A minibinder against a bacterial DUF5615 domain-containing protein

The starting design was a 94-residue minibinder that lay along an exposed strand of a bacterial DUF5615 domain-containing protein and reached onto a neighbouring helix. All structures and binding effects described here were inferred by computation, and none was measured.

Target sequence: MRFKVDENLPSELVGDLHAVGHQAETVLEEGLVGSPDPTILERVKREGRILLTMDRGIADVRAYPPEHYPGIVLFRPRTSGRGTVLAFIRHHLPAVLQTDLAGHLLVISERSIRIR

Starting binder sequence: QLREIEAAMVEVDEEEVLEILYGEEKNYGILPIDEIFALAEVLSELIKKMKEKGYEPEDILLQKGKKYYIAKAFLRKPGKKKRLKIKLKLPINQ

Folding the sequences together gives this model.
Amino acid sequence: MRFKVDENLPSELVGDLHAVGHQAETVLEEGLVGSPDPTILERVKREGRILLTMDRGIADVRAYPPEHYPGIVLFRPRTSGRGTVLAFIRHHLPAVLQTDLAGHLLVISERSIRIR
Amino acid sequence: QLREIEAAMVEVDEEEVLEILYGEEKNYGILPIDEIFALAEVLSELIKKMKEKGYEPEDILLQKGKKYYIAKAFLRKPGKKKRLKIKLKLPINQ
Repeated sequence: MRFKVDENLPSELVGDLHAVGHQAETVLEEGLVGSPDPTILERVKREGRILLTMDRGIADVRAYPPEHYPGIVLFRPRTSGRGTVLAFIRHHLPAVLQTDLAGHLLVISERSIRIR
Repeated sequence: QLREIEAAMVEVDEEEVLEILYGEEKNYGILPIDEIFALAEVLSELIKKMKEKGYEPEDILLQKGKKYYIAKAFLRKPGKKKRLKIKLKLPINQ
């Protein structure tokens, strides 16, 4: 799979995804830092990349119907500490990698996993 | 020793679907990945059977309850107003 790691996520995730045989780039590596949500979504649609993010604005299915995108994963941890956020995402990464994400929104929190 | 997954299917209206998906729920802890996959495997087989009957899955919810790991799928069939809810329960080992 091919991923775009949003700027609000720990950059270690790029290495984690590479280590298990997937392609990944950050927004910073792409020169997209500070891009508004519609620009990032149009970029990942054009590139055929799955977006990993913590930005809840992207989860509005009326504004951004998931069927138009290669996949969107929203992480919603309860904590904001970088180390705890990274551990949370790493805990759930196997579920992300085993889900058919094309055309879907995956919302992951401590209490549940939702797929739309 | 043997952990049996309990399954049920029931028709639900859209208001009940929204309450289940977006209503307030108690936090009973983090979902363990192995138990999630066990439930997801069974749920996937049931969804495949219902797709053969003209249903399409729209929402899947995997969560940890107090006594059970719970998986729910909400499916829609054209021409039906109510959605089909598939619910699976797997007892939590203590």

The binder's second strand paired with the target's, I60 with target I115 and L62 with target I113, through both backbone hydrogen bonds and packing. Alongside, binder D59 formed a salt bridge with target R116, and binder Q63 rested on target S112. From the binder's first helix, L21 made a backbone hydrogen bond to target R114, while Y22 lay against R114 and hydrogen-bonded to R116.

In the following loop, binder E25, N27 and L31 gathered around target R111. L31 also touched target S112 and made a backbone hydrogen bond to target H91, on which binder I30 rested. F37, in the binder's second helix, covered the target's helical patch. Each round edited the baseline, meaning the best design up to that point.

The opening round made F37L, replacing the ring that lay over target P94, A95 and Q98. Predicted affinity was about the same, and the baseline stood. Leucine kept only the contact with Q98, which suggested that an aromatic ring was not essential on this patch.

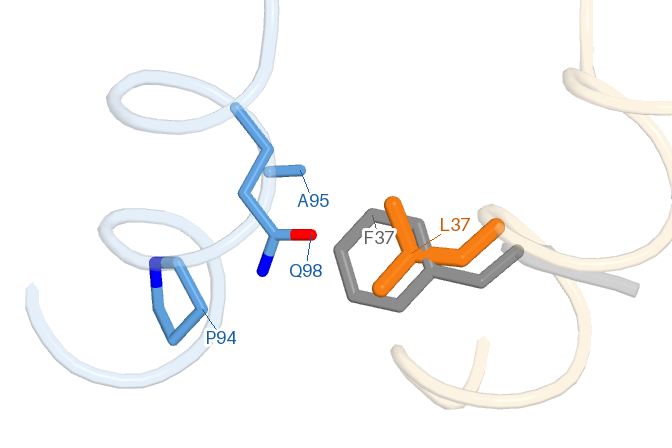
F37L beside target P94, A95 and Q98, with the old side chain in gray, the new one in orange and target residues in blue. Here and below, any dashes link polar atoms that lie close in one sampled model; the discussion ignores those that don't recur across predictions.

Round 2 combined I30Y and L62G. I30 had rested on target H91, and L62 had paired with target I113. With these edits, modelled binding got worse, and neither was kept. No reliable bound arrangement emerged. Glycine removes a packing side chain and tends to weaken strands, while tyrosine adds bulk, so either could have been responsible.

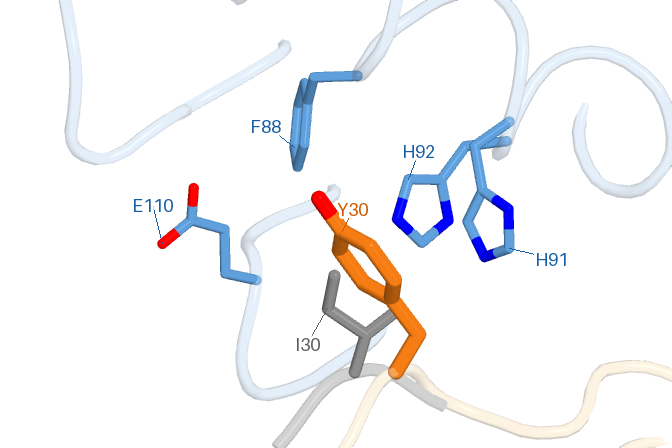
I30Y with target F88, H91, H92 and E110.

Round 3 joined L21I, at a residue whose backbone bonded to target R114, with L62F, opposite target I113. The binder was predicted to bind less readily, and the baseline remained. Its placement was again too uncertain to read contacts from. Isoleucine's branching near the backbone may have strained the helix, or phenylalanine may have crowded the paired strands.

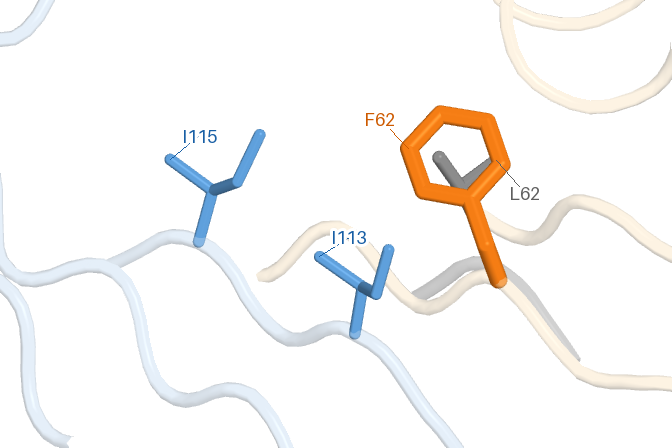
L62F with target I113 and I115.

Round 4 returned to the ring over target P94, A95 and Q98 with F37M. The edit was a predicted gain for binding and entered the baseline. Methionine settled on A95, and packing appeared elsewhere: binder L21 on target R114, L31 on target I113, and I33 on target H91. A flexible, unbranched side chain probably let the surrounding surfaces close together in a way that neither phenylalanine nor leucine allowed.

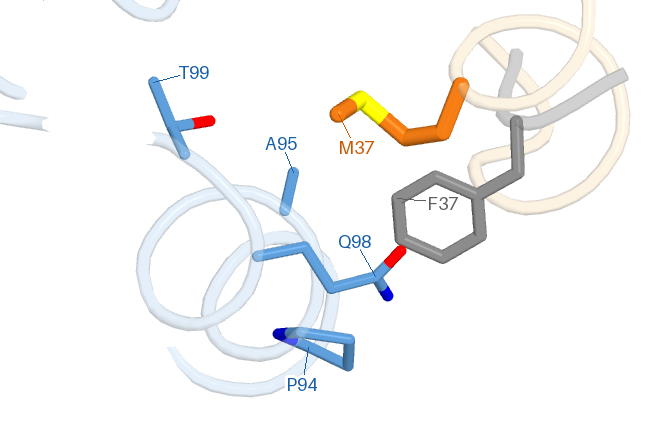
F37M with target P94, A95, Q98 and T99.

Round 5 made P57M in the binder's second strand and K72I in its third, where neither original residue had a lasting target contact. In computed binding, the advantage went to the variant, and both edits were carried forward. M57 only grazed target H104 and I72 had no regular contact, while the Y22 bond to target R116 and the E25 packing on target R111 disappeared. The contacts did not explain the gain. Replacing proline restores a backbone hydrogen-bond donor, and isoleucine favors strands, so either edit might have steadied the binder's sheet.

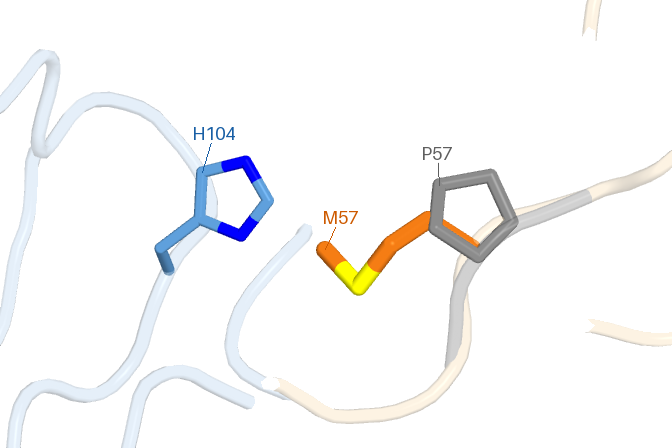
P57M with target H104.

Round 6 paired V10S, at a first-strand residue with no regular target contact, with Q63F, at the residue lying on target S112. Predicted affinity fell sharply, and the pair was discarded. F63 still met S112 and binder I36 reached target I113, but I30 left target H91 and I33 left target H92. Weaker packing on the target helix may have mattered, though this round could not apportion the cost between the edits.

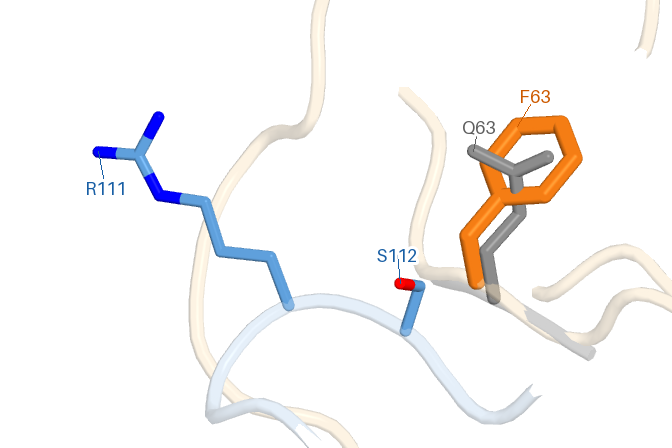
Q63F, made together with V10S, beside target R111 and S112.

Round 7 took Q63F alone, again replacing the glutamine on target S112. Modelled binding got worse, leaving the baseline unchanged. The ring stayed on S112, but the binder shifted. I30 gained target F88 and E110 and I36 gained target H91, while L21 and Y22 lost their hold on target R114. A large nonpolar ring appeared to suit this small polar site poorly. The steeper loss in round 6 suggested that V10S had added a cost there.

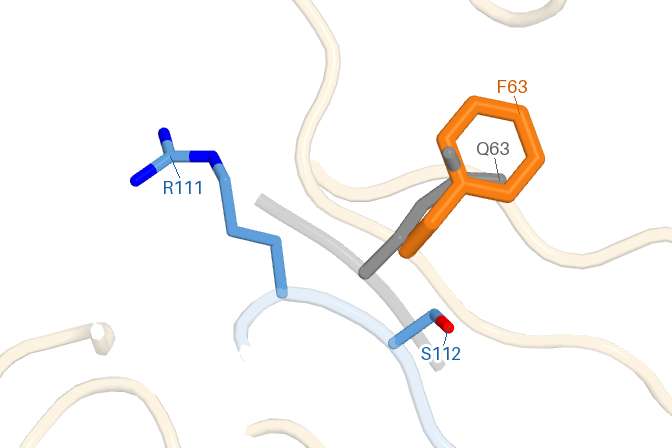
Q63F with target R111 and S112.

Round 8 introduced A8E in the binder's first strand, where alanine had no consistent contact with the target. The binder was expected to bind less readily, so alanine stayed. Glutamate found no partner on the target either, leaving the loss unexplained by contacts. The added charge and size may have been awkward within the binder's own fold.

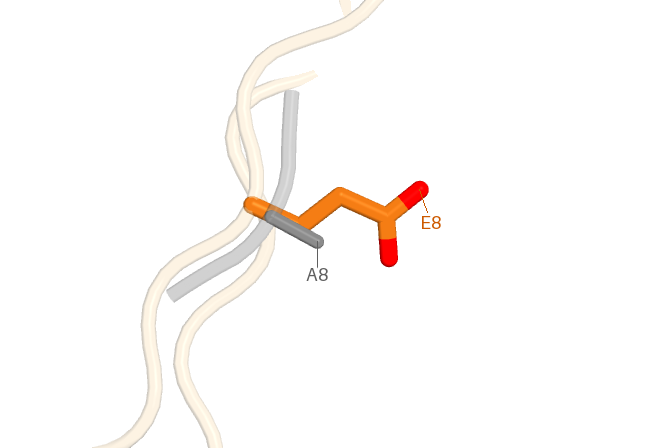
A8E, with no target residue close enough to be drawn.

Round 9 made I20T at a first-helix position without a steady target contact. The edit was roughly neutral for predicted binding and was not adopted. Threonine likewise stayed off the target, although a backbone hydrogen bond between binder L31 and target E110 was lost. That bond seemed dispensable in this setting.

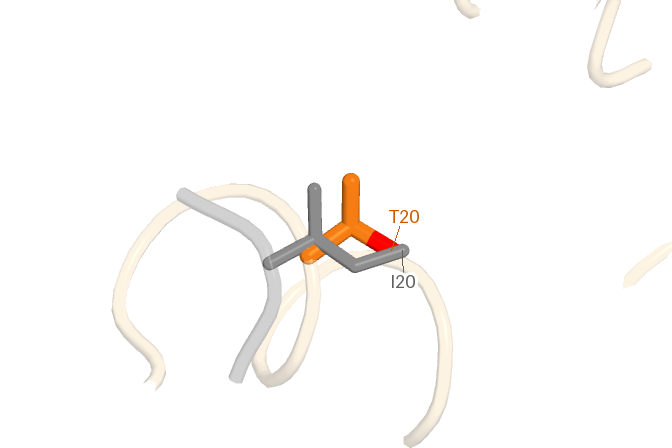
I20T, with no target residue close enough to be drawn.

Round 10 tested I60M, at the residue that paired with and packed against target I115. In computed binding, the baseline kept a large advantage. Methionine preserved both interactions with I115, and the only contact lost was that of binder I33 with target A95. So small a change hardly accounted for the drop. Isoleucine's branched shape may have braced the strand better than a flexible chain could.

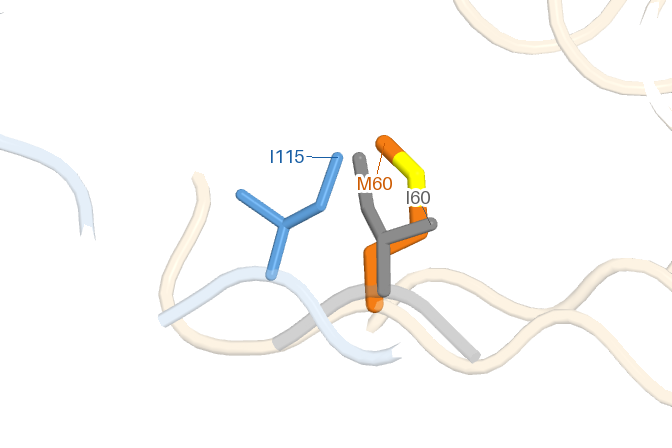
I60M with target I115.

Round 11 changed the binder's second helix with I33P and M37Y. I33 had packed against target H91, H92 and A95, and M37 against A95. Predicted affinity worsened greatly, and both edits were dropped. The model offered no dependable placement for the binder. Proline could have distorted the helix and tyrosine could have crowded the patch, but the pair did not separate these possibilities.

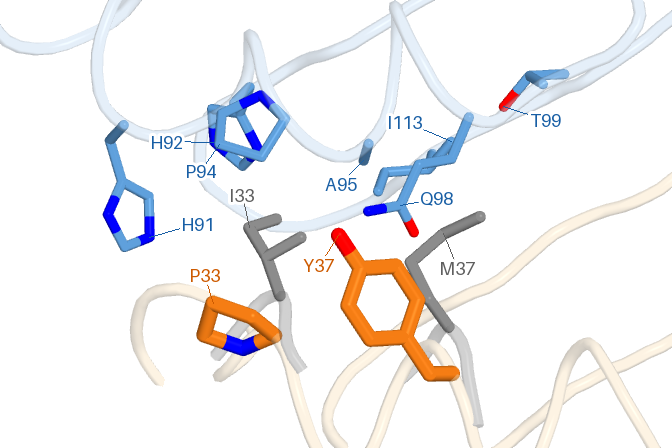
M37Y and I33P with target H91, H92, P94, A95, Q98, T99 and I113.

Round 12 made L31I in the loop. Leucine had packed on target S112 and I113, with backbone hydrogen bonds to target H91 and E110. Modelled binding got worse, and leucine was retained. Of those contacts, isoleucine kept only the bond to H91. Binder N27 also lost a hydrogen bond to target R111, and I33 left H91 and H92. New packing of I30, I36 and M37 on target E110, I113 and Q98, respectively, did not compensate. Moving the branch toward the backbone probably cost the side chain its reach to the target strand.

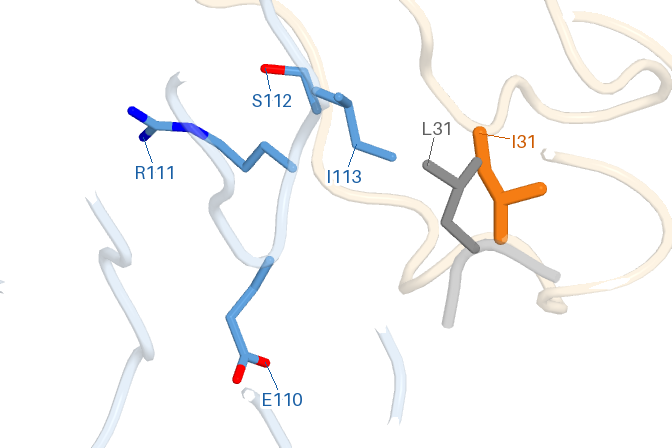
L31I with target E110, R111, S112 and I113.

Round 13 combined I33S, at the residue spanning target H91, H92 and A95, with I60V, opposite target I115. The binder was predicted to bind far less readily, and the baseline held. Serine merely brushed H91, whereas valine kept the pairing and packing with I115. Binder Y22 regained its bond to target R116, but D59 lost its salt bridge there and I30 left H91. Lost nonpolar cover on the target helix was a plausible cause, although a contribution from valine could not be excluded.

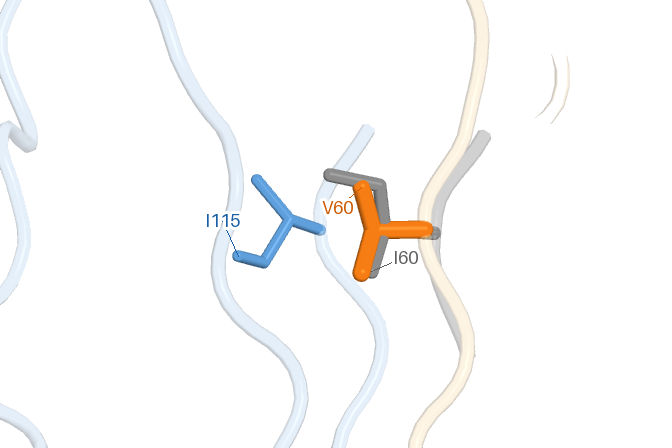
I60V with target I115.

Round 14 examined M37Y alone, replacing the methionine on target A95. It was a large predicted loss for binding and was set aside. Tyrosine still touched A95, but binder L21 and Y22 lost their contacts with target R114. As with the original phenylalanine, a rigid ring here seemed to hinder close seating elsewhere. This edit could by itself have accounted for the loss in round 11, leaving proline's effect unknown.

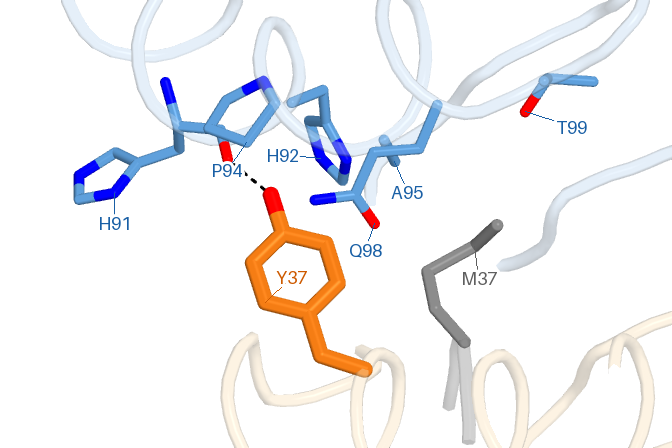
M37Y with target H91, H92, P94, A95, Q98 and T99.

Round 15 brought together Y22F and L62Y. Y22 had hydrogen-bonded to and packed on target R114, and L62 had paired with target I113. Computed binding favored the baseline by a wide margin, so neither edit survived. F22 kept the packing but, lacking a hydroxyl, lost the bond. Y62 still paired with I113, yet binder I30, M37 and Q63 came away from target H91, A95 and S112, respectively. The missing bond, the added bulk or both may have been responsible.

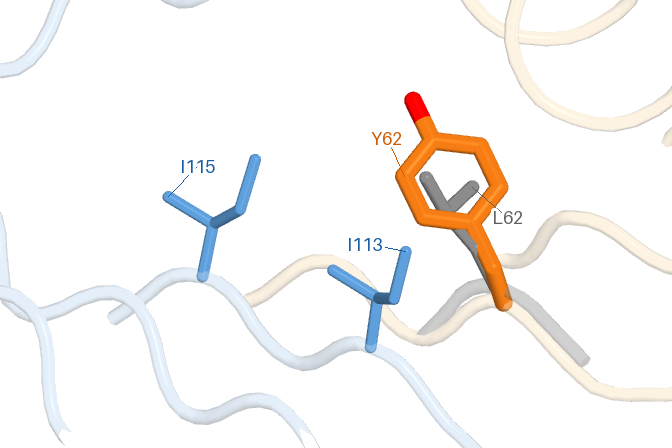
L62Y with target I113 and I115.

Round 16 made L21E and I33N, replacing the leucine against target R114 and the isoleucine across target H91, H92 and A95. Expected affinity dropped steeply, and the baseline was kept. Despite its opposite charge, E21 formed no lasting contact with R114, and N33 scarcely reached H91. Binder Y22 also lost R114, and N27 its bond to target R111. Both sites appeared to prefer nonpolar packing, though neither edit was tested alone.

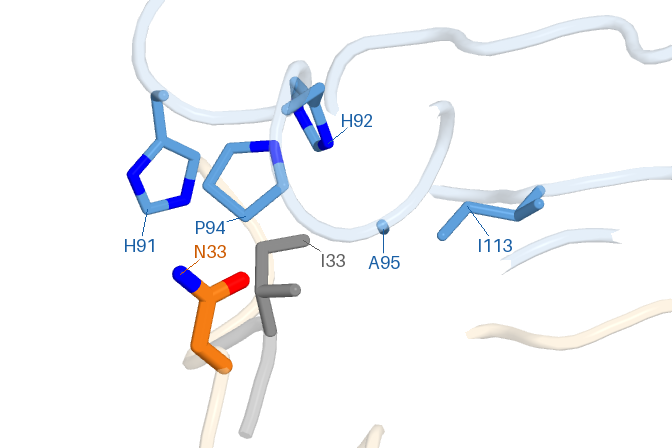
I33N with target H91, H92, P94, A95 and I113.

Round 17 made E19K in the binder's first helix and Y69L in its third strand, neither position having a steady target contact. Modelled binding got better, and both edits joined the baseline. The new residues also stayed off the target, so contacts gave no explanation. A change in surface charge or in the binder's internal packing was possible, but neither edit could be credited individually.

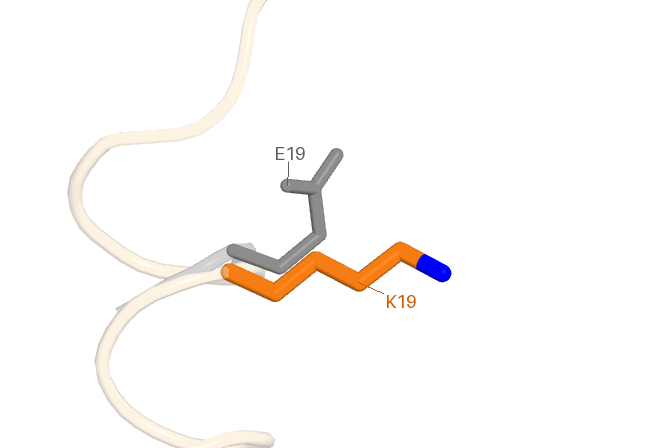
E19K, with no target residue close enough to be drawn.

This variant was the best overall. It carried E19K, F37M, P57M, Y69L and K72I, had a confidently modelled interface, and was predicted to bind far better than the starting design.

Final binder sequence: QLREIEAAMVEVDEEEVLKILYGEEKNYGILPIDEIMALAEVLSELIKKMKEKGYEMEDILLQKGKKYLIAIAFLRKPGKKKRLKIKLKLPINQ

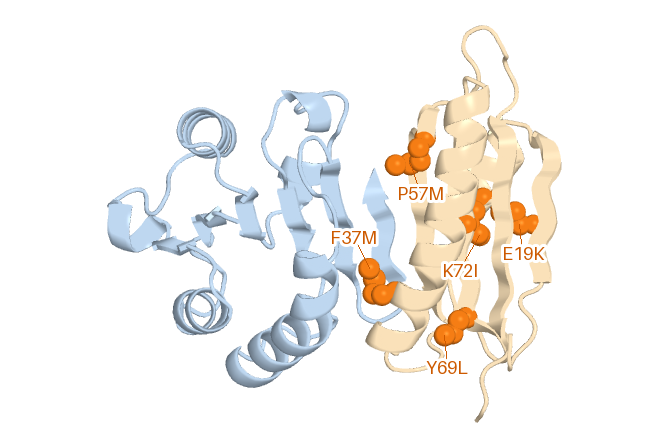
The whole final complex, with the target in pale blue, the binder in pale orange and side chains that differ from the start as orange spheres.

For this target, the predictions favored a paired strand flanked by well-fitted nonpolar side chains. Binder I60 and L62 supplied the pairing with target I115 and I113, and L31 reached across to target S112 and I113. Even the conservative I60M and L31I weakened predicted binding. On the target helix, the preferred arrangement was isoleucine at binder positions 30 and 33, together covering H91, H92 and A95, with a flexible methionine at 37 on A95.

Around the target's arginines, the favored design combined packing with polar bonds: binder L21 and Y22 against R114, with tyrosine also hydrogen-bonding to it, D59 forming salt bridges with R114 and R116, and E25 and N27 lying on R111. The predictions argued against aromatic rings at binder positions 37 and 63 and against glutamate at 8. Less conclusively, since these edits came in pairs, they discouraged glycine or rings at 62, small polar residues at 33, glutamate at 21 and loss of the hydroxyl at 22. Positions with little or no target contact also moved predicted binding in both directions, so the fold behind the interface deserved attention as well.